An antibody Fv against secondary thiamine-phosphate synthase

The starting design was an antibody Fv modelled against secondary thiamine-phosphate synthase enzyme, with its heavy (VH) and light (VL) variable domains meeting over a surface loop of the target. Every gain, loss and neutral effect described here, like every structure, was computed rather than measured.

Target sequence: MHYEFTVSTKSSEELIDITNNVEEVVQKSDTREGVCIVYIPHATAGIILNESADPNIKRDFLSALDRVIPRHAGYLHDRIDNNAHAHIKSAIVGSSVTIPLSDGHLGLGTWQAVMLCEFDGPRSRRRVVIKIIPASA

Starting design: VH: EVQLVESGGGLVQPGGSLRLSCAASGFTVYFKEMSWVRQAPGKGPEWVANIENFSDNTHYVDSVKGRFTISRDNAKNSLYLQMNSLRAEDTAVYYCARLATAKLFFDYWGQGTLVTVSS VL: DIQMTQSPSSLSASVGDRVTVTCRASEFISGVLNWYQQKPGKAPKVLIYAISKLQSGVPSRFSGSGSGTDFTLTISSLQPEDFATYYCQQLSKKGSTFGQGTKLEIK

Predicted starting complex, target first:
Amino acid sequence: MHYEFTVSTKSSEELIDITNNVEEVVQKSDTREGVCIVYIPHATAGIILNESADPNIKRDFLSALDRVIPRHAGYLHDRIDNNAHAHIKSAIVGSSVTIPLSDGHLGLGTWQAVMLCEFDGPRSRRRVVIKIIPASA
Amino acid sequence: EVQLVESGGGLVQPGGSLRLSCAASGFTVYFKEMSWVRQAPGKGPEWVANIENFSDNTHYVDSVKGRFTISRDNAKNSLYLQMNSLRAEDTAVYYCARLATAKLFFDYWGQGTLVTVSS
Amino acid sequence: DIQMTQSPSSLSASVGDRVTVTCRASEFISGVLNWYQQKPGKAPKVLIYAISKLQSGVPSRFSGSGSGTDFTLTISSLQPEDFATYYCQQLSKKGSTFGQGTKLEIK
């Protein structure tokens, strides 16, 4: 089963909690058992499962990534689009997460949130793709 | 529709025991962290105990440790609070409350059940 | 245990007033700071979560701010339905603590 929604990003880099959007999709699917795949079809954005409740986690995540993968560190792709750091951050973070579905619910831990990672914003329409794969009877 | 319905409150003597129940509907109780929260007359809420989602790990406020036990019956989709060695200061309305995953606030509460501990 | 101290304990105000309630934690708390409204005979209802995020269906006259140990709930223009008791809450993996409350009464 295939679902999509879009997210607007407002900063060059930011983490956006999309847990509620994903939960709404799971509810619509009426799937009791299976797998929920959340996929970001963009080369300069990614997705993680982590804590959203403490804003310092989001800040520390971005600052730590920038310390390891700074902008303008002699990257050859910067000759073209000046965003090589965003491509590299996106590749390291990853484009998808896989979340179990049990009894019609996302199998998230209490402190986990689904967060879109923007590395090359702002963007008016970042696509989020959800595939739900029901378990065989 | 999410609903939480508490029962089992009543009048009990100091040192007595009481078991509270919370019947949940509209969601699977095992997939949410659940808490008991109490409110004494004229006072603010006091968190009492929780049970984590996807595990049997529990936590208690210090004033009830060793006297109260939170538990969950997944087959009945229900939460329980066994209260032993009750004291006058345990007198309160007891709520069953669900913690919203990721957002981390109590998004659904039952109507409450009154526990009165007096001699 | 983290203790949450609210001030004032009670407050009289008129419709249209700007109202501020404060909450102080006994030690640093990072992000899970919520504000609830409670009316007599009812369970608390969340207004603000994660310090400053407005819950769905809550009027925009409510706002939250703060960091570290000091937090504020603001009602920008008080309405008749806002007369209630307000509680702050911190939550951690070890448990949760509510403030003792602020009763907001009509003047």

Numbering runs sequentially along each chain and follows no antibody scheme. Binder residues carry the prefix VH or VL, and residues without a prefix belong to the target.

The Fv sat mainly on the target loop from G107 to W111. In CDR-H2, VH F54 lay against G107, while VH N53 hydrogen-bonded to T110 and the backbone of L108. VH E33 and several CDR-H3 residues gathered around T110, and VH L104, VL V32, VL L91 and VL K93 surrounded W111. Farther out, VH T28 and VL S30 formed hydrogen bonds to D103 and D54, respectively. Each step was made from, and compared with, the best design so far, called the reference.

The first step, VH F31L, left predicted binding about the same. In CDR-H1, phenylalanine had rested against S102 and D103, whereas leucine reached only S102. The aromatic ring and its contact with D103 therefore seemed dispensable, but the change offered no advantage and was not kept.

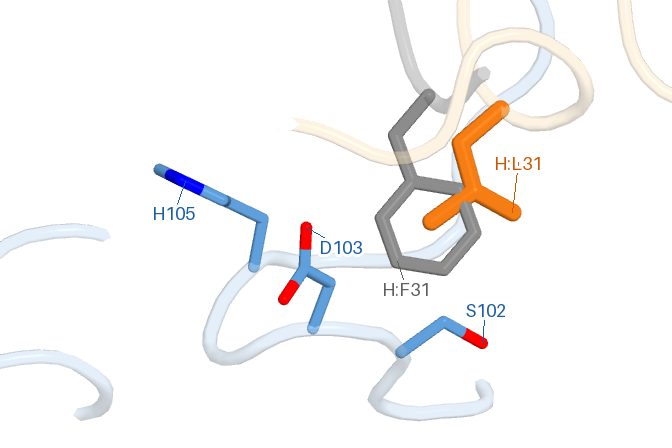
VH F31L beside target S102, D103 and H105, with the old side chain in gray, the new one in orange and the target residues in blue. In every panel, a dashed line is a polar contact in that particular model; the text counts only contacts that most of the models share.

VH L104G, in CDR-H3, was predicted to bind worse. Leucine had packed against A53, T110 and W111, and with glycine the complex could not be placed reliably. Glycine removes nonpolar surface and frees the backbone, either of which could have unsettled this patch. Leucine stayed.

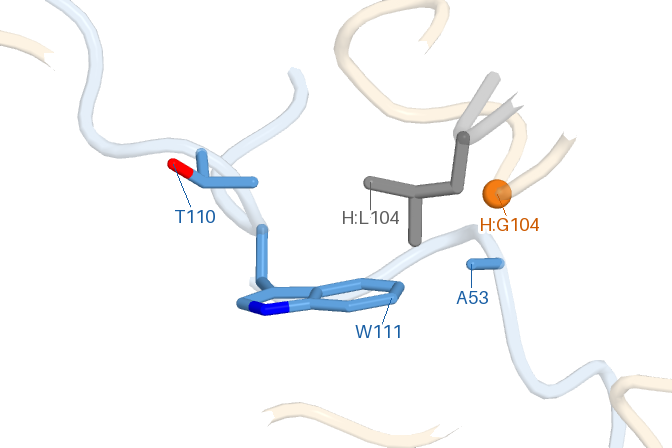
VH L104G with target A53, T110 and W111.

With VH A102G, the modelled interaction got weaker. This CDR-H3 alanine had touched T19 in a helix and A113 in a strand, while its backbone hydrogen-bonded to the backbone of T110. The glycine variant had no dependable pose and was dropped. Since glycine can make the same backbone bond, the loss probably reflected the missing methyl group or the added flexibility.

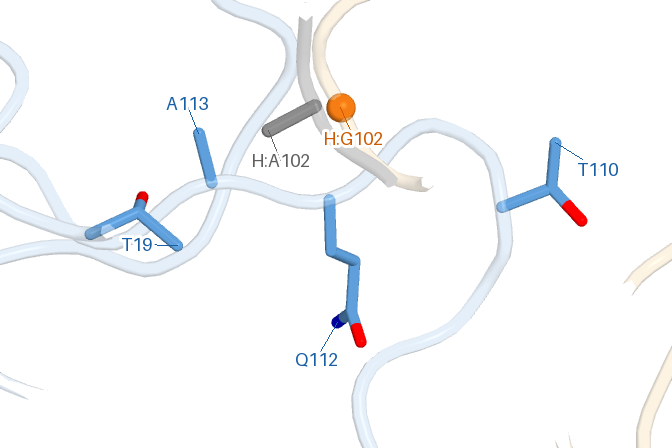
VH A102G among target T19, T110, Q112 and A113.

The charge reversal VL K93E, in CDR-L3, gave a predicted loss. Lysine had lain against W111, and the position of the glutamate was uncertain. A long aliphatic chain ending in a positive charge suits an electron-rich indole ring, while a shorter, acidic one plausibly suited it less. The starting design remained the reference.

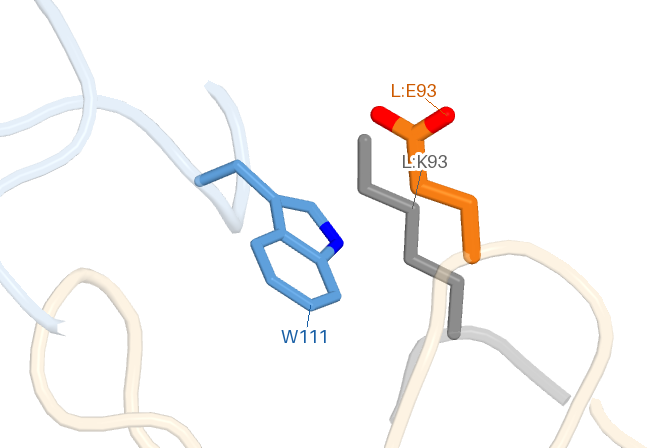
VL K93E next to target W111.

VH L99F and VH L104F, made together, underperformed in silico. Both CDR-H3 leucines had contacted T110, and VH L104 had also met A53 and W111. No clear binding arrangement emerged, and the pair was discarded. Two rigid rings may have crowded the loop, though neither could be blamed individually.

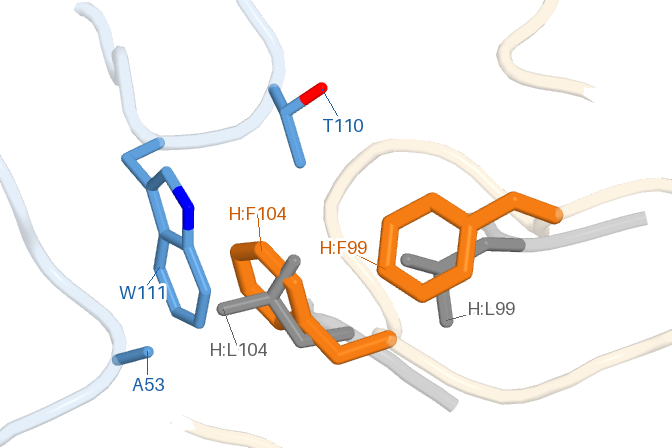
VH L99F and VH L104F with target A53, T110 and W111.

VH L99V was predicted to bind better. Where leucine had packed against T110, the shorter valine only grazed it, so added contact did not explain the gain. A smaller, beta-branched residue may have let neighbouring parts of CDR-H3 settle more comfortably. This design became the reference.

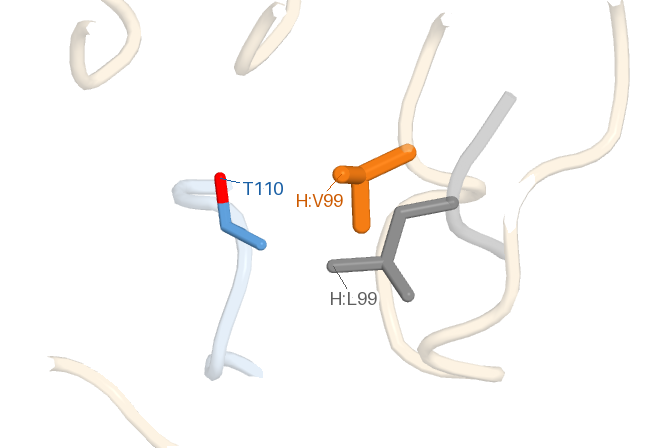
VH L99V beside target T110.

VL S30A, in CDR-L1, was neutral in silico. Serine in the reference leaned against D54, and alanine did the same. The hydroxyl apparently contributed little in this setting, and with no gain from removing it, serine was retained.

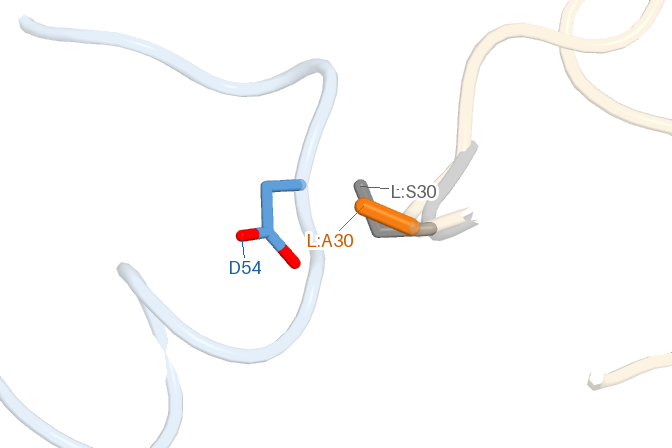
VL S30A beside target D54.

Combining VH N53Q with VH T101N produced a large predicted loss. VH N53 had hydrogen-bonded to T110 and the L108 backbone, and VH T101 had packed against those same residues. The variant could not be docked with confidence and was set aside. A longer amide might have missed its partners, or the loss of threonine's methyl group might have spoiled the packing, but this step could not separate the two.

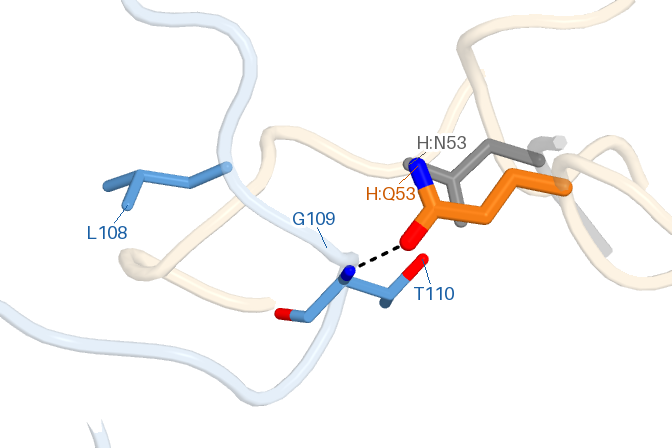
VH N53Q along target L108, G109 and T110.

VH L104P outperformed the reference in silico. Proline preserved the contacts that leucine was making with T110 and W111. Elsewhere, the adjacent VH K103 gained a salt bridge to D17, while VH N53 lost its bond to T110 and VH T101 its contact with L108. Proline restricts the backbone while still offering a nonpolar surface, so it may have held CDR-H3 in a shape that directed the lysine toward D17. It joined VH V99 in the reference.

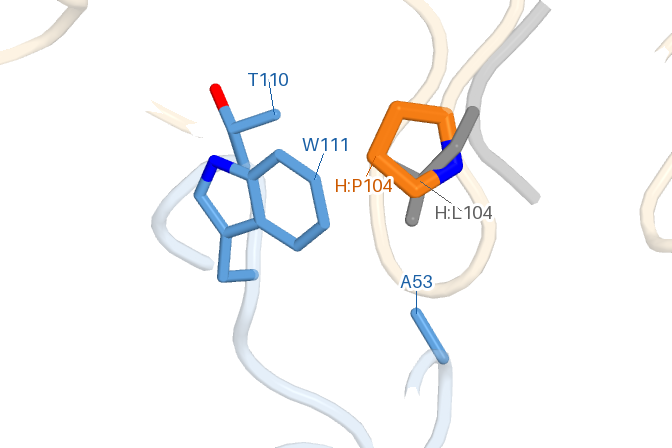
VH L104P with target A53, T110 and W111.

When VH V99Q was paired with VL G31S, the modelled interaction got much weaker. Neither original residue had made much contact: the valine brushed T110, and the CDR-L1 glycine skimmed A53 and P55. Those contacts did not explain so large an effect, and the variant gave no trustworthy structure. A longer polar residue in CDR-H3, or a side chain where glycine had left room, could have disturbed the fit. Neither change was kept.

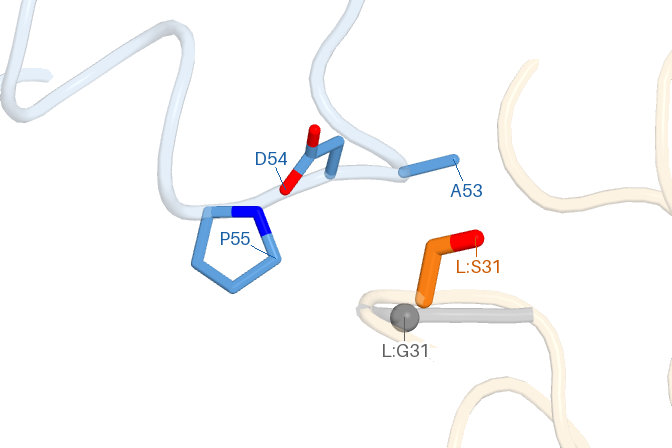
VL G31S near target A53, D54 and P55.

VH P104N was predicted to bind far worse. Proline had rested on T110 and W111, whereas the asparagine design had no well-defined pose. Asparagine is both more polar and less constrained. Taken with the earlier variants, this suggested that the position favored a nonpolar side chain of modest size, preferably one that also stiffened the loop. Proline stayed in the reference.

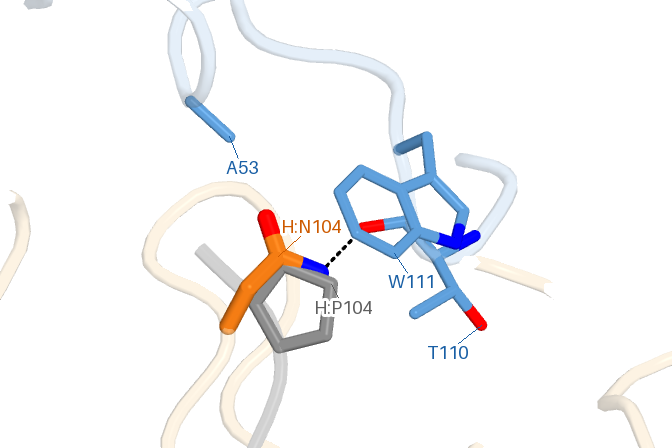
VH P104N with target A53, T110 and W111.

The CDR-H2 changes VH N53D and VH F54Y together brought a predicted loss. Aspartate exchanged the bond to the L108 backbone for bonds to T110 and its backbone, and tyrosine replaced packing on G107 with a hydrogen bond to that residue's backbone. VH T101 regained L108, but VH F31 lost its contact with D103, VH E33 a hydrogen bond to T110, and VH K103 its salt bridge to D17. The new polar contacts, which require shedding water, apparently did not repay what was lost, and the pair was rejected.

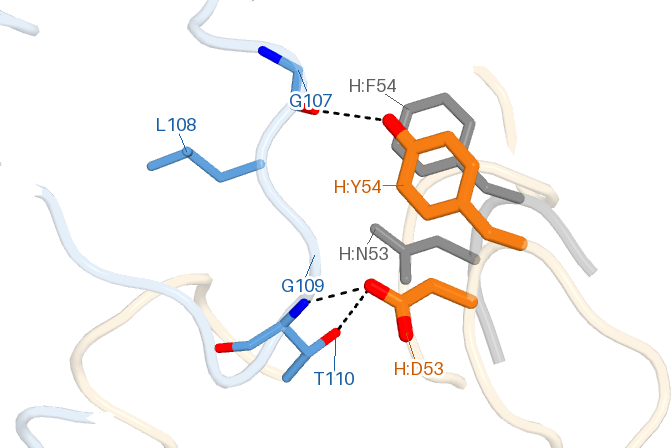
VH N53D and VH F54Y along target G107, L108, G109 and T110.

VH N53E with VL S30N underperformed the reference in silico. Glutamate packed against G109 and T110 and hydrogen-bonded to T110 and its backbone, but the bond to L108 disappeared and VH F54 came away from G107. VL S30, which by now hydrogen-bonded to D54 and N56, gave way to an asparagine that merely touched D54. Either change could have been responsible, and neither was carried forward. As with aspartate, extra bonds to T110 had come at the expense of other contacts.

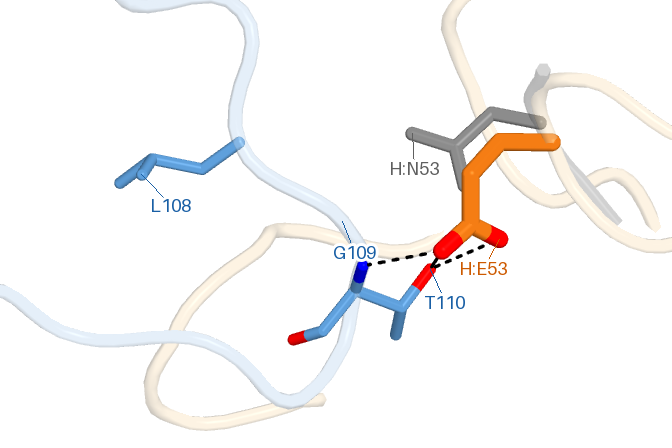
VH N53E along target L108, G109 and T110.

The modelled interaction got stronger with VH F54M. Phenylalanine had contacted G107 alone, while methionine lay across G107 and L108, perhaps because its flexible chain followed the loop more closely than a flat ring could. In CDR-H1, a backbone hydrogen bond of VH T28 moved from D103 to H105, and VH F31 gained contact with H105. VH K103 also came close to the like-charged K58, a possible cost. The methionine design became the reference.

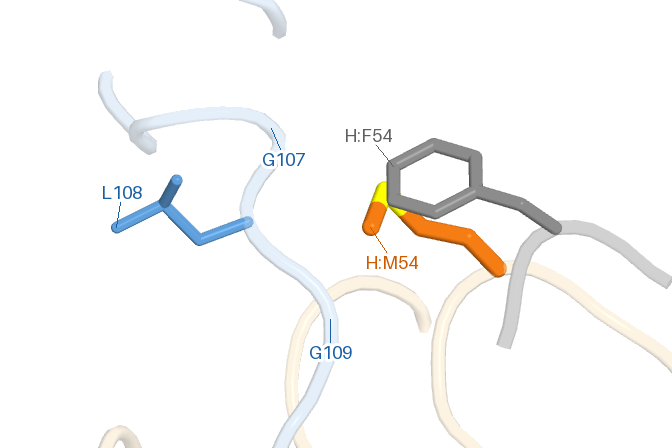
VH F54M beside target G107, L108 and G109.

VH K103H was predicted to bind worse. Histidine kept the contact with S52 and removed the close approach of like charges at K58, but it made only a hydrogen bond to D17 where lysine had made a salt bridge. The VH T28 backbone bond returned from H105 to D103, VH F31 lost H105, and VH M54 lost G107. The charge pair with D17 seemed worth the nearby repulsion, although these other shifts may also have mattered. Lysine was retained.

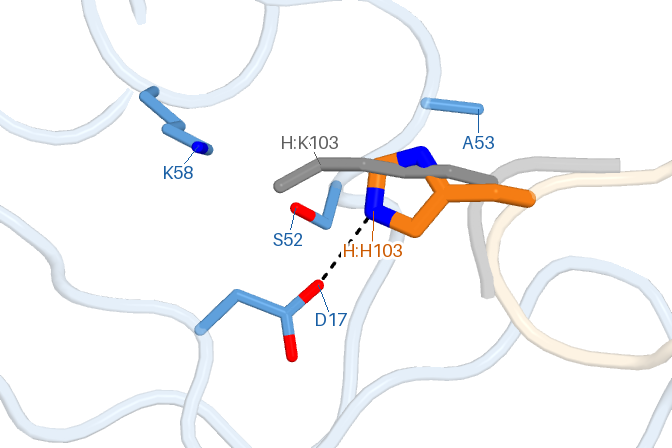
VH K103H among target D17, S52, A53 and K58.

VH T101I and VL F28W together yielded a predicted gain. Threonine had packed against L108 and T110, whereas isoleucine met only L108. In CDR-L1, phenylalanine had scarcely reached N56, and tryptophan made no lasting contact with the target. A better hydrophobic match between isoleucine and L108 was a plausible cause, but an indirect effect of the tryptophan could not be excluded. Both changes entered the reference.

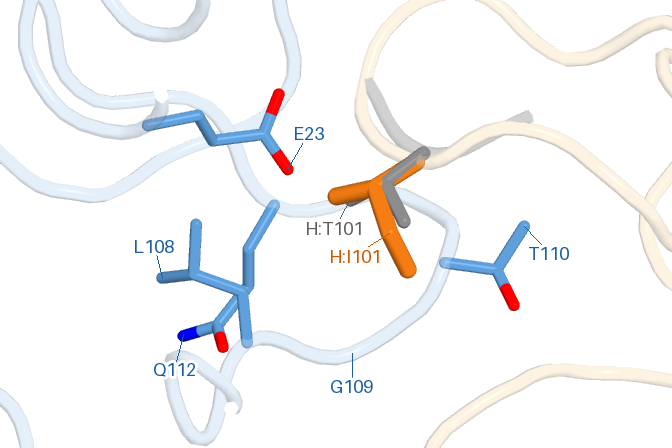
VH T101I with target E23, L108, G109, T110 and Q112.

VH N53W underperformed in silico by a wide margin. Asparagine had hydrogen-bonded to the L108 backbone, and with tryptophan no reliable complex was obtained. The bulky indole probably could neither fit against the loop nor reproduce that bond. Asparagine was kept.

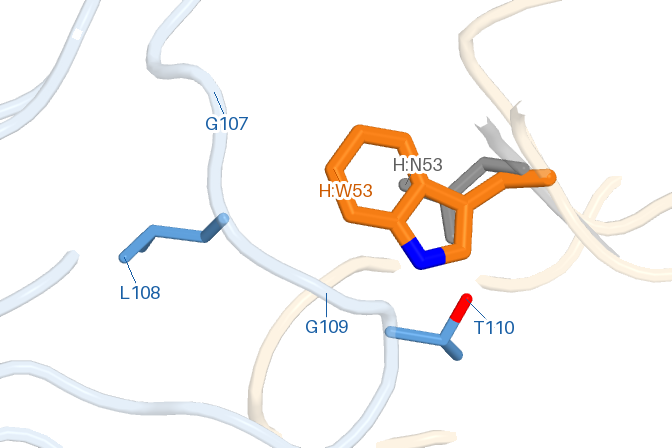
VH N53W along target G107, L108, G109 and T110.

The best design overall carried VH F54M, VH L99V, VH T101I, VH L104P and VL F28W. It was predicted to bind far better than the starting design, and its interface was modelled with confidence.

Final design: VH: EVQLVESGGGLVQPGGSLRLSCAASGFTVYFKEMSWVRQAPGKGPEWVANIENMSDNTHYVDSVKGRFTISRDNAKNSLYLQMNSLRAEDTAVYYCARVAIAKPFFDYWGQGTLVTVSS VL: DIQMTQSPSSLSASVGDRVTVTCRASEWISGVLNWYQQKPGKAPKVLIYAISKLQSGVPSRFSGSGSGTDFTLTISSLQPEDFATYYCQQLSKKGSTFGQGTKLEIK

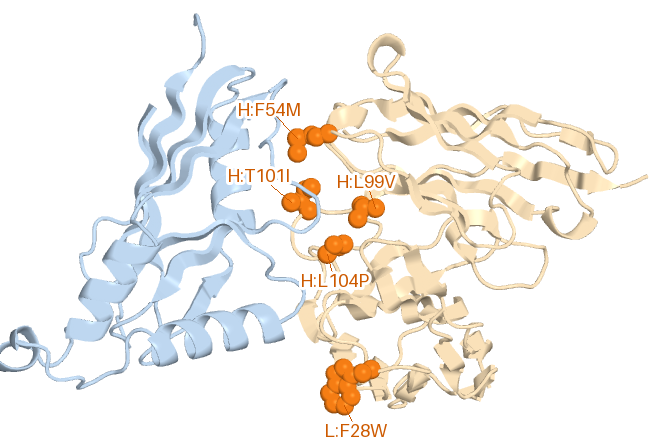
The whole final complex, with the target in pale blue, the binder in pale orange and the side chains that differ from the start as orange spheres.

For this target, the predictions favored a close, largely nonpolar fit around the loop from G107 to W111, with CDR-H3 at its centre. VH 102 suited an alanine that touched T19 and A113 while pairing its backbone with that of T110. VH 104 did best as proline against T110 and W111, and VH 99 as a small hydrophobic valine. L108 was met by a flexible methionine at VH 54 and by isoleucine at VH 101, although the latter was tested only alongside VL F28W. VL V32, VL L91 and VL K93 completed the packing around W111.

Around this core, the predictions favored lysines at VH 103 and VL 93, which formed salt bridges to D17 and E51, respectively, in the final model. At VH 53 they favored a small neutral amide bonded to the L108 backbone: every design that replaced it fared worse, though only tryptophan was tried alone. VH T28 and VH E33 supplied further hydrogen bonds but were never varied, while VH 31 tolerated leucine and VL 30 tolerated alanine when tested. The computed outcomes argued against glycine at VH 102 or VH 104, asparagine at VH 104, great bulk at VH 53, giving up either lysine's positive charge, and adding hydrogen bonds at the price of established contacts.